User: How can a binder cover a helical surface where greasy side chains lie among acidic and basic ones? The target is a STAS domain-containing protein from Nitrospirota, and the design is a 70-residue minibinder.

Target: MSKCITFKDELTIDDLLNNARSLWGELMRYDELTVDISAVKKVDVAAIQMLIATKKECEASGKNLIIRSSGKINEMMSFIGLKL

Starting binder: MPESPEEAFRRILSRVLDDLEEESRDGPPEIFEEAIREFRRAARRLGPKDRDELLRRLKEIEEARRRRRR

Predicted complex (target, then binder):
Amino acid sequence: MSKCITFKDELTIDDLLNNARSLWGELMRYDELTVDISAVKKVDVAAIQMLIATKKECEASGKNLIIRSSGKINEMMSFIGLKL
Amino acid sequence: MPESPEEAFRRILSRVLDDLEEESRDGPPEIFEEAIREFRRAARRLGPKDRDELLRRLKEIEEARRRRRR
């Protein structure tokens, strides 16, 4: 069973901290969680680092975190040297 | 013994800060500084104990980086 959490407009570390209980609660509940940031216009470095760390932790525990991104966000992350 | 969502969050946050400290040794300073500013801004949204711990850790990371770059 999977769950999808969608962010709109901005993805900031503030948003991740506000949603921390929900996001990590869903990871505990599901073997697969999708985080959809494809509609996000603005993203900060700390938020991306949190998502990358979360994905690594999911992989280590046999869970699947799927990040739906956009070409714009992927280009920005590649430009600053970060990858999802 | 299953981990609570709060415990998982704190563990992942601690991992991110460890990675940030390690990456700061070789990475571009402007990306490191931006991440630090963003975490400091966000700390205000945490409860007092978690906020104080995050701020303490960020200060330690910045100080360690400055010692290496002198």
């Amino acid at each position: 069973m999977s769950k999808c959490i969608t962010f709109k407009d901005e993805l900031t570390i503030d948003d991740l901290l506000n949603n921390a209980r929900s996001l990590w609660g869903e990871l505990m509940r599901y073997d697969e969680l999708t985080v959809d940031i494809s509609a996000v216009k603005k993203v900060d470095v700390a938020a991306i680092q949190m998502l990358i760390a979360t994905k690594k932790e999911c992989e280590a525990s046999g869970k699947n975190l799927i990040i739906r991104s956009s070409g714009k966000i992927n280009e920005m992350m590649s430009f600053i040297g970060l990858k999802l | 013994m299953p981990e609570s969502p709060e415990e998982a969050f704190r563990r992942i946050l601690s991992r991110v800060l460890d990675d940030l400290e390690e990456e700061s040794r070789d990475g571009p300073p402007e990306i490191f500084e931006e991440a630090i500013r963003e975490f400091r801004r966000a700390a205000r949204r945490l409860g007092p104990k978690d906020r104080d711990e995050l701020l303490r850790r960020l200060k330690e990371i910045e100080e360690a980086r400055r010692r290496r770059r002198r």

Expert: It has to shield nonpolar surface while leaving charged groups with partners or water. The starting binder approaches with its first and second helices. All structures and outcomes here are computed, not measured, and each change in binding reflects how a structure prediction rates that mutant's interface.

User: In the binder's first helix, E23 grazes target Q49. What does E to L at position 23 do?

Expert: Predicted binding is improved, and this mutant becomes the incumbent, the best design so far and the basis for further mutations. L23 lightly touches target Q49 and I80. A nonpolar side chain may suit this edge better than a charge, though such faint contacts explain little.

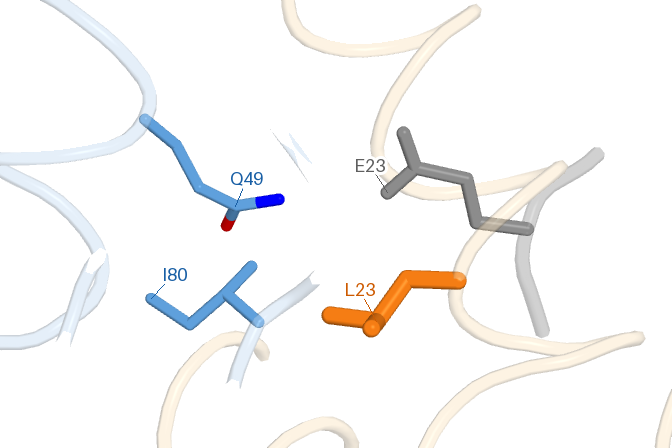
E to L at position 23, with the old side chain gray, the new one orange, and target Q49 and I80 blue. Throughout, dashed lines are the polar contacts of just the one model drawn; a bond that most other predictions lack is treated as absent in the text.

User: Next come E to Q at position 3, L to K at 23, I to V at 31 and E to M at 34, together. Binder E3 and L23 make only glancing contacts, while in the second helix I31 meets target V45 and F79, and E34 meets V45.

Expert: Predicted binding is essentially unchanged, so the incumbent stays. Q3 brushes target M28 as before, K23 loses steady contact, V31 shifts to target I80, and M34 keeps V45. Individual gains and losses could be cancelling.

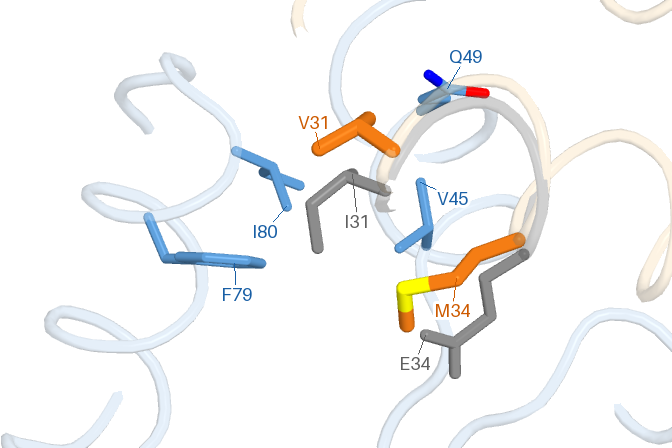
I to V at position 31 and E to M at 34, with target V45, Q49, F79 and I80.

User: What about just E to R at position 34, where the glutamate rests against target V45?

Expert: The charge reversal is predicted to be tolerated, without a gain to carry forward. R34 also lies against V45, suggesting that this contact depends on the side chain's carbon stem more than its tip.

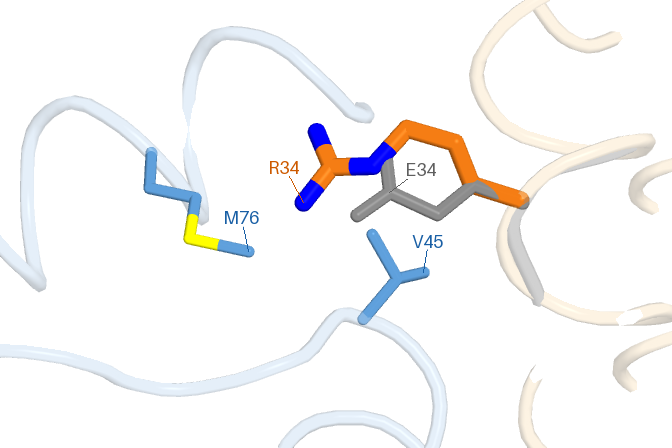
E to R at position 34, with target V45 and M76.

User: Binder E6, early in the first helix, forms a salt bridge with target R21. How does E to Y at position 6 fare?

Expert: It is strongly disfavored by the calculation. No reliable bound arrangement emerges, so new contacts cannot be described. Presumably a neutral ring cannot replace the carboxylate's attraction to arginine.

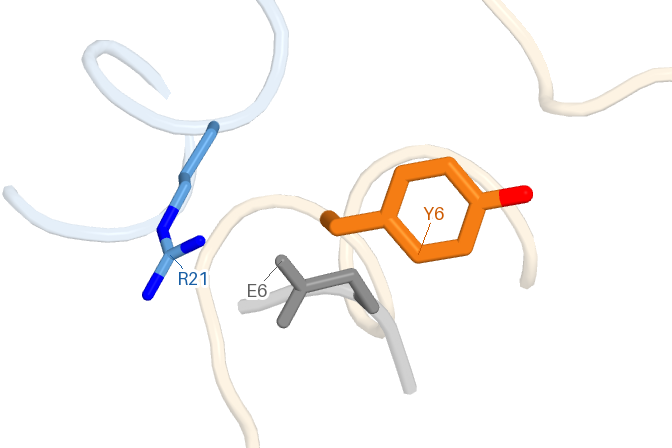
E to Y at position 6, overlaid on the incumbent's pose beside target R21.

User: And E to L at position 6, replacing that same partner of R21?

Expert: Predicted binding is greatly reduced, and the binder's placement is again uncertain. An aliphatic side chain fares like the aromatic one, which points to the missing charge as the cause.

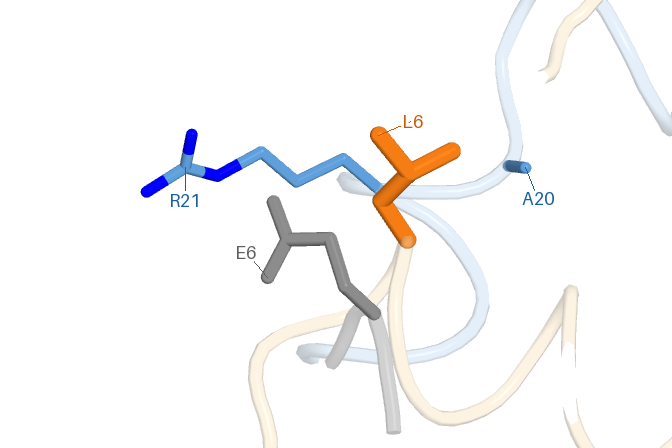
E to L at position 6, overlaid on the incumbent's pose near target A20 and R21.

User: L20, in the binder's first helix, just reaches target Q49. What follows from L to V at position 20?

Expert: The calculation is about indifferent, and leucine stays. V20 still skims Q49, so this light contact apparently does not need the longer side chain.

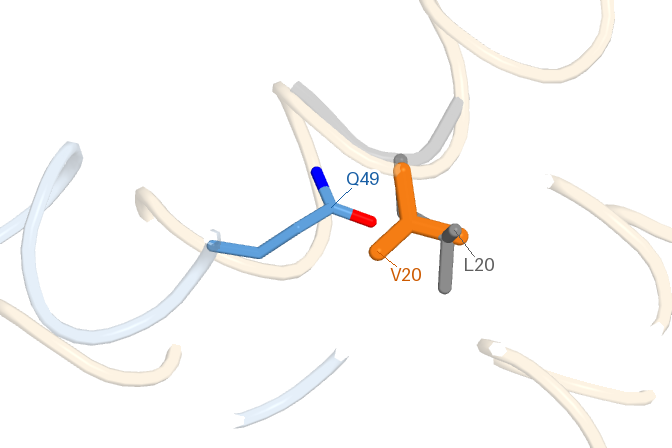
L to V at position 20, with target Q49.

User: In the binder's second helix, F39 sits against target I13 and A46. What happens with F to I at position 39?

Expert: Predicted binding is reduced. I39 keeps A46 but loses I13, and binder R45 and L46 lose contact with target L17. The shorter, branched side chain probably cannot span the space that the ring fills.

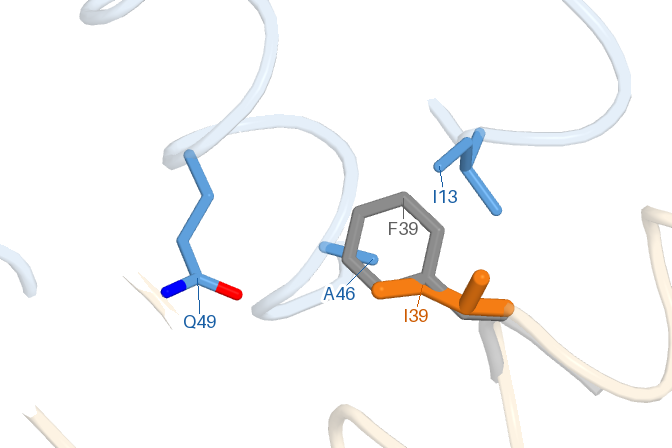
F to I at position 39, with target I13, A46 and Q49.

User: Farther along that helix, R45 forms a salt bridge with target D14 and touches L17 and N18. What about R to H at position 45?

Expert: This mutation is favored by the calculation and joins L23 in the incumbent. H45 hydrogen-bonds to D14 and nestles against D14, L17 and N18. A compact polar ring may fit this patch closely enough to outweigh the lost salt bridge.

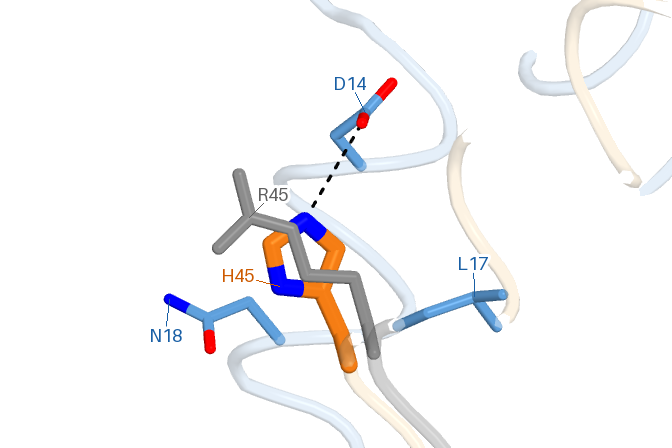
R to H at position 45, with target D14, L17 and N18.

User: Binder E38 contacts target D44 and V45, despite sharing a charge with D44, and hydrogen-bonds to the backbone of V45 and A46. How about E to D at position 38?

Expert: The shortening is predicted to be damaging. D38 touches D44 and A46, but both backbone hydrogen bonds vanish while the like charge remains close. Glutamate's extra methylene probably supplies the reach needed for bonds that offset the repulsion.

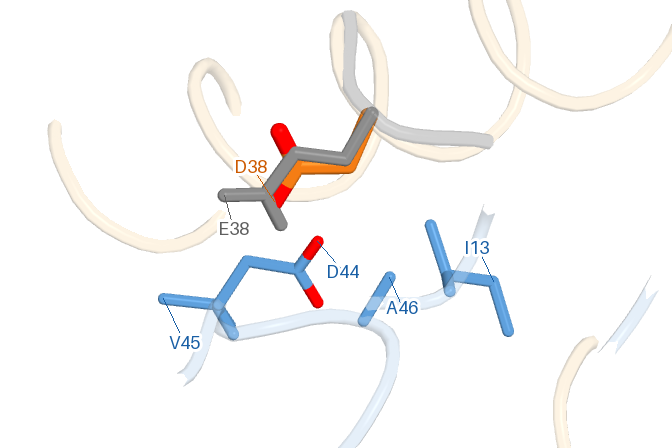
E to D at position 38, with target I13, D44, V45 and A46.

User: R15, in the binder's first helix, lies along target A53, K56 and E57, forming a salt bridge with E57. What does R to E at position 15 do?

Expert: It reduces predicted binding. E15 still touches A53 and K56, but now places a negative charge near E57. Exchanging attraction for repulsion is the likely cost.

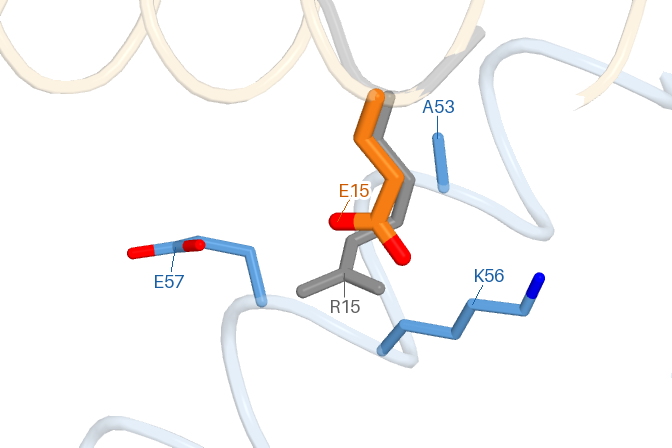
R to E at position 15, with target A53, K56 and E57.

User: Another mutant combines E to R at position 3, E to A at 30, A to E at 35 and R to Q at 41. Beforehand, E3 brushes target M28, E30 brushes target F79, A35 rests on target V45, and R41 forms salt bridges with target D14 and D44.

Expert: Together they are predicted to be severely damaging. R3 still grazes M28, and A30 has no stable contact. E35 presses against target V45, A46 and Q49, hydrogen-bonding to the A46 backbone, while Q41 hardly reaches D14. Both salt bridges from position 41 disappear, as does the one from binder E6 to target R21. Lost charge pairs and a crowded acid at 35 are plausible causes, but neither is isolated.

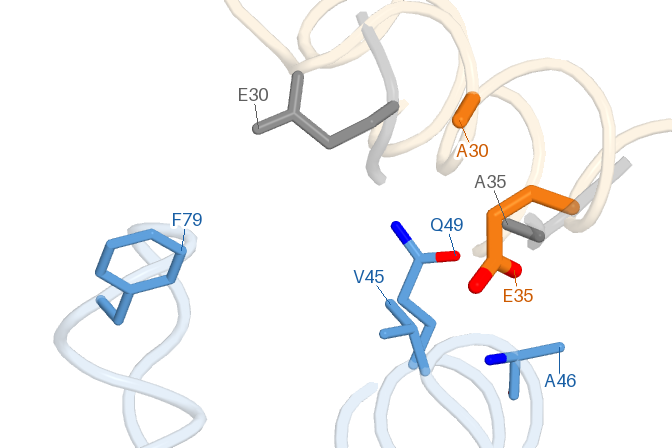
A to E at position 35 and E to A at 30, with target V45, A46, Q49 and F79.

User: Binder L46, in the loop after the second helix, leans on target L17. What comes of L to Y at position 46?

Expert: The calculation disfavors it. Y46 keeps L17, but the binder's first helix loses packing against target A20, R21 and G25. The larger ring may nudge that helix out of place.

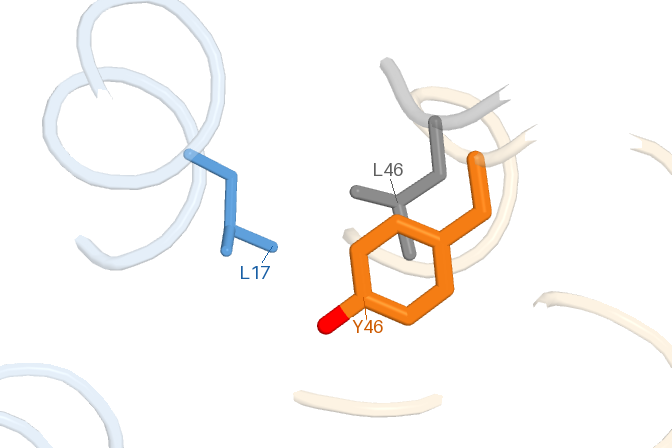
L to Y at position 46, with target L17.

User: Back at the ring that meets target I13 and A46, what about F to D at position 39?

Expert: Predicted binding falls sharply. D39 only skims target A46 and Q49, and I13 is no longer reached. The mutation probably leaves a gap and puts a charge in nonpolar surroundings.

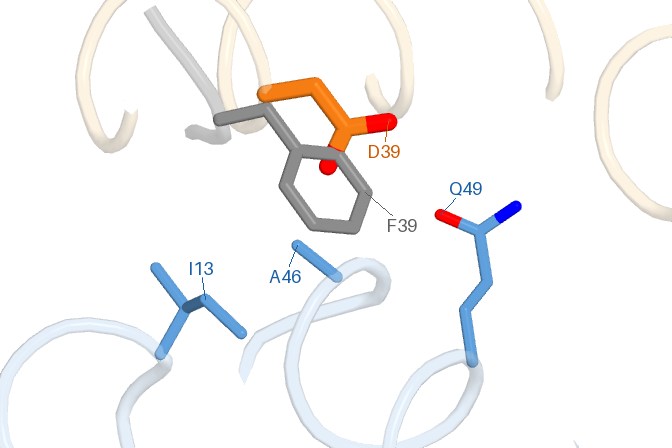
F to D at position 39, with target I13, A46 and Q49.

User: In the incumbent, E6 both lies against target R21 and pairs with its charge. How does E to K at position 6 fare?

Expert: It is heavily disfavored by the calculation, which finds no dependable placement for the binder. Lysine would be expected to repel R21, but the neutral replacements suggest that losing the acid is costly enough.

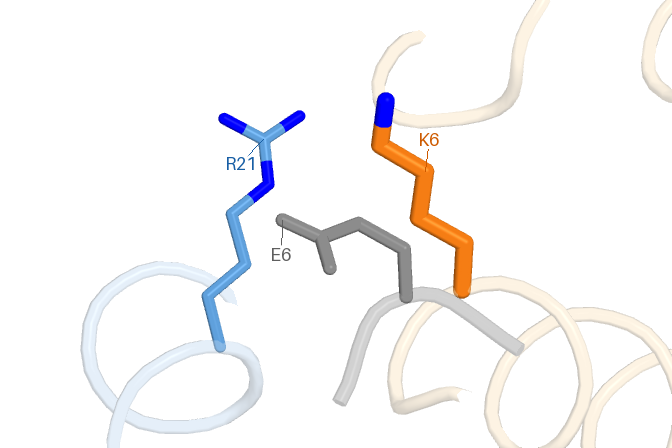
E to K at position 6, overlaid on the incumbent's pose beside target R21.

User: And L to W at position 46, where leucine contacts target L17?

Expert: Predicted binding is reduced. W46 retains L17, but binder F9 loses target A20 and binder A42 loses target D14. As with tyrosine, extra bulk seems to unsettle neighboring contacts.

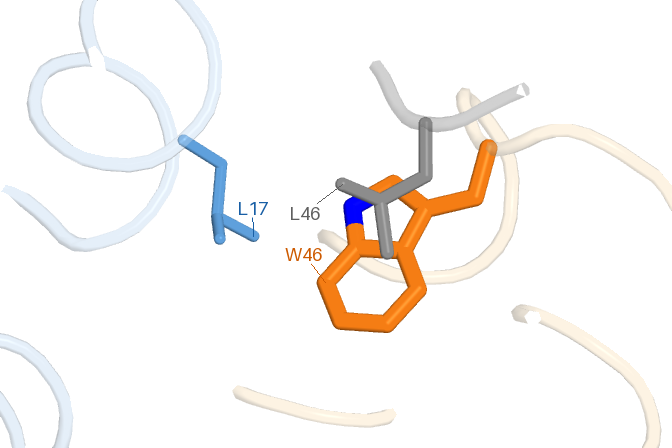
L to W at position 46, with target L17.

User: E30, near the start of the binder's second helix, has a faint contact with target F79. What about E to Y at position 30?

Expert: This leaves predicted binding about the same, and the incumbent stands. Y30 also only grazes F79, so the rings apparently gain little from being neighbors.

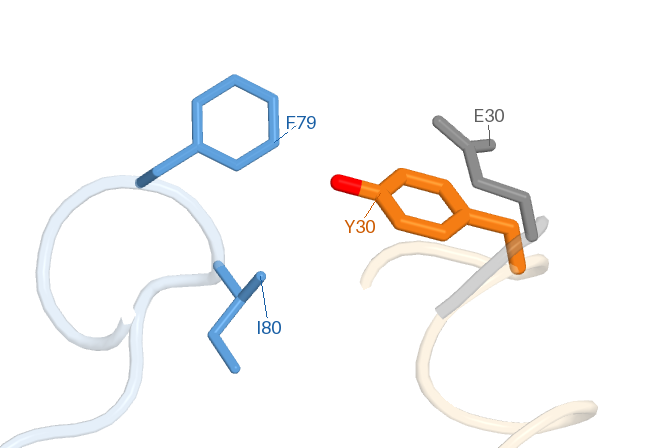
E to Y at position 30, with target F79 and I80.

User: Now take I to T at position 12, V to A at 16, I to V at 31 and F to Y at 39. In the first helix, I12 touches target W24, A53, T54 and E57, and V16 touches target M50 and A53. In the second, I31 meets target V45, F79 and I80, and F39 meets target I13 and A46.

Expert: The combination is predicted to be advantageous, and all four mutations enter the incumbent. T12 hydrogen-bonds to W24 while staying against W24, A53 and T54. A16 contacts target Q49 and M50, and V31 keeps V45 and I80. Y39 preserves the ring's contacts and adds a hydrogen bond to Q49. Binder F9 and L13 now also reach M50. Smaller side chains and new hydrogen bonds may let the helices settle more snugly, but no single mutation can take the credit.

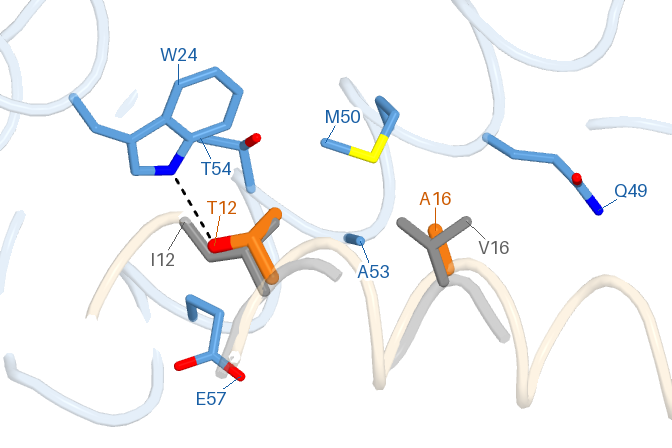
I to T at position 12 and V to A at 16, with target W24, Q49, M50, A53, T54 and E57.

User: With that tyrosine against target I13 and A46 and bonded to Q49, what does Y to G at position 39 do?

Expert: Predicted binding is greatly reduced. G39 makes no lasting contact, and binder A16 and A35 lose target Q49 and V45, respectively. Removing the ring probably opens a cavity, and glycine may also loosen the helix.

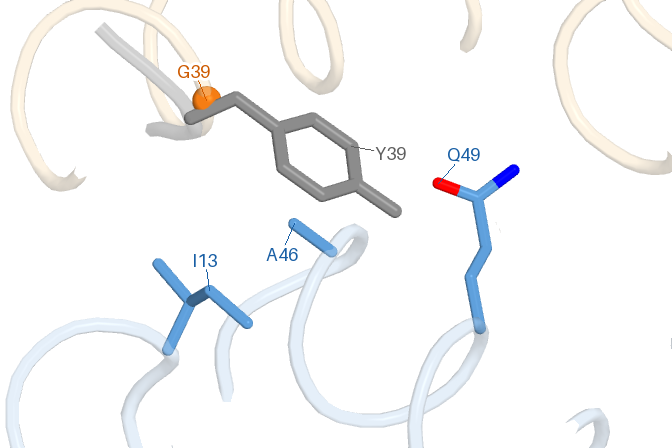
Y to G at position 39, with target I13, A46 and Q49.

User: Which design comes out best overall?

Expert: The one carrying T12, A16, L23, V31, Y39 and H45. Its predicted binding is much improved over the start, and its interface is modelled with confidence.

Final binder: MPESPEEAFRRTLSRALDDLEELSRDGPPEVFEEAIREYRRAARHLGPKDRDELLRRLKEIEEARRRRRR

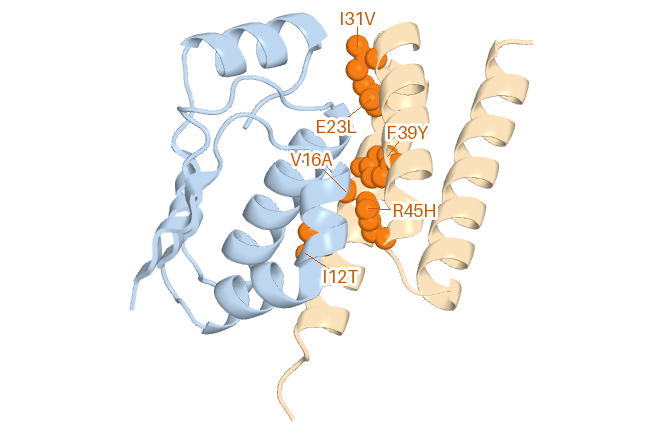
The final complex, with the target pale blue, the binder pale orange and side chains that differ from the start as orange spheres.

User: So what does this target want from a binder?

Expert: The predictions favor an aromatic ring at binder position 39 over target I13 and A46, glutamate at 6 facing target R21, and arginine at 15 facing target E57. They also favor glutamate at 38, long enough to reach the target backbone, and histidine at 45 beside target D14. Leucine is preferred to glutamate at 23 and to large rings at 46. Compact side chains at 12, 16 and 31 with tyrosine at 39 are supported only as a set. In the model, binder F9 covers the nonpolar patch around target W24, and binder R41 pairs with target D14 and D44, though neither is mutated alone.

Binder positions 20, 30 and 34 tolerate the replacements tried. The calculations argue against removing the acid at 6, reversing the charge at 15, shortening 38, giving up the ring at 39 or adding bulk at 46.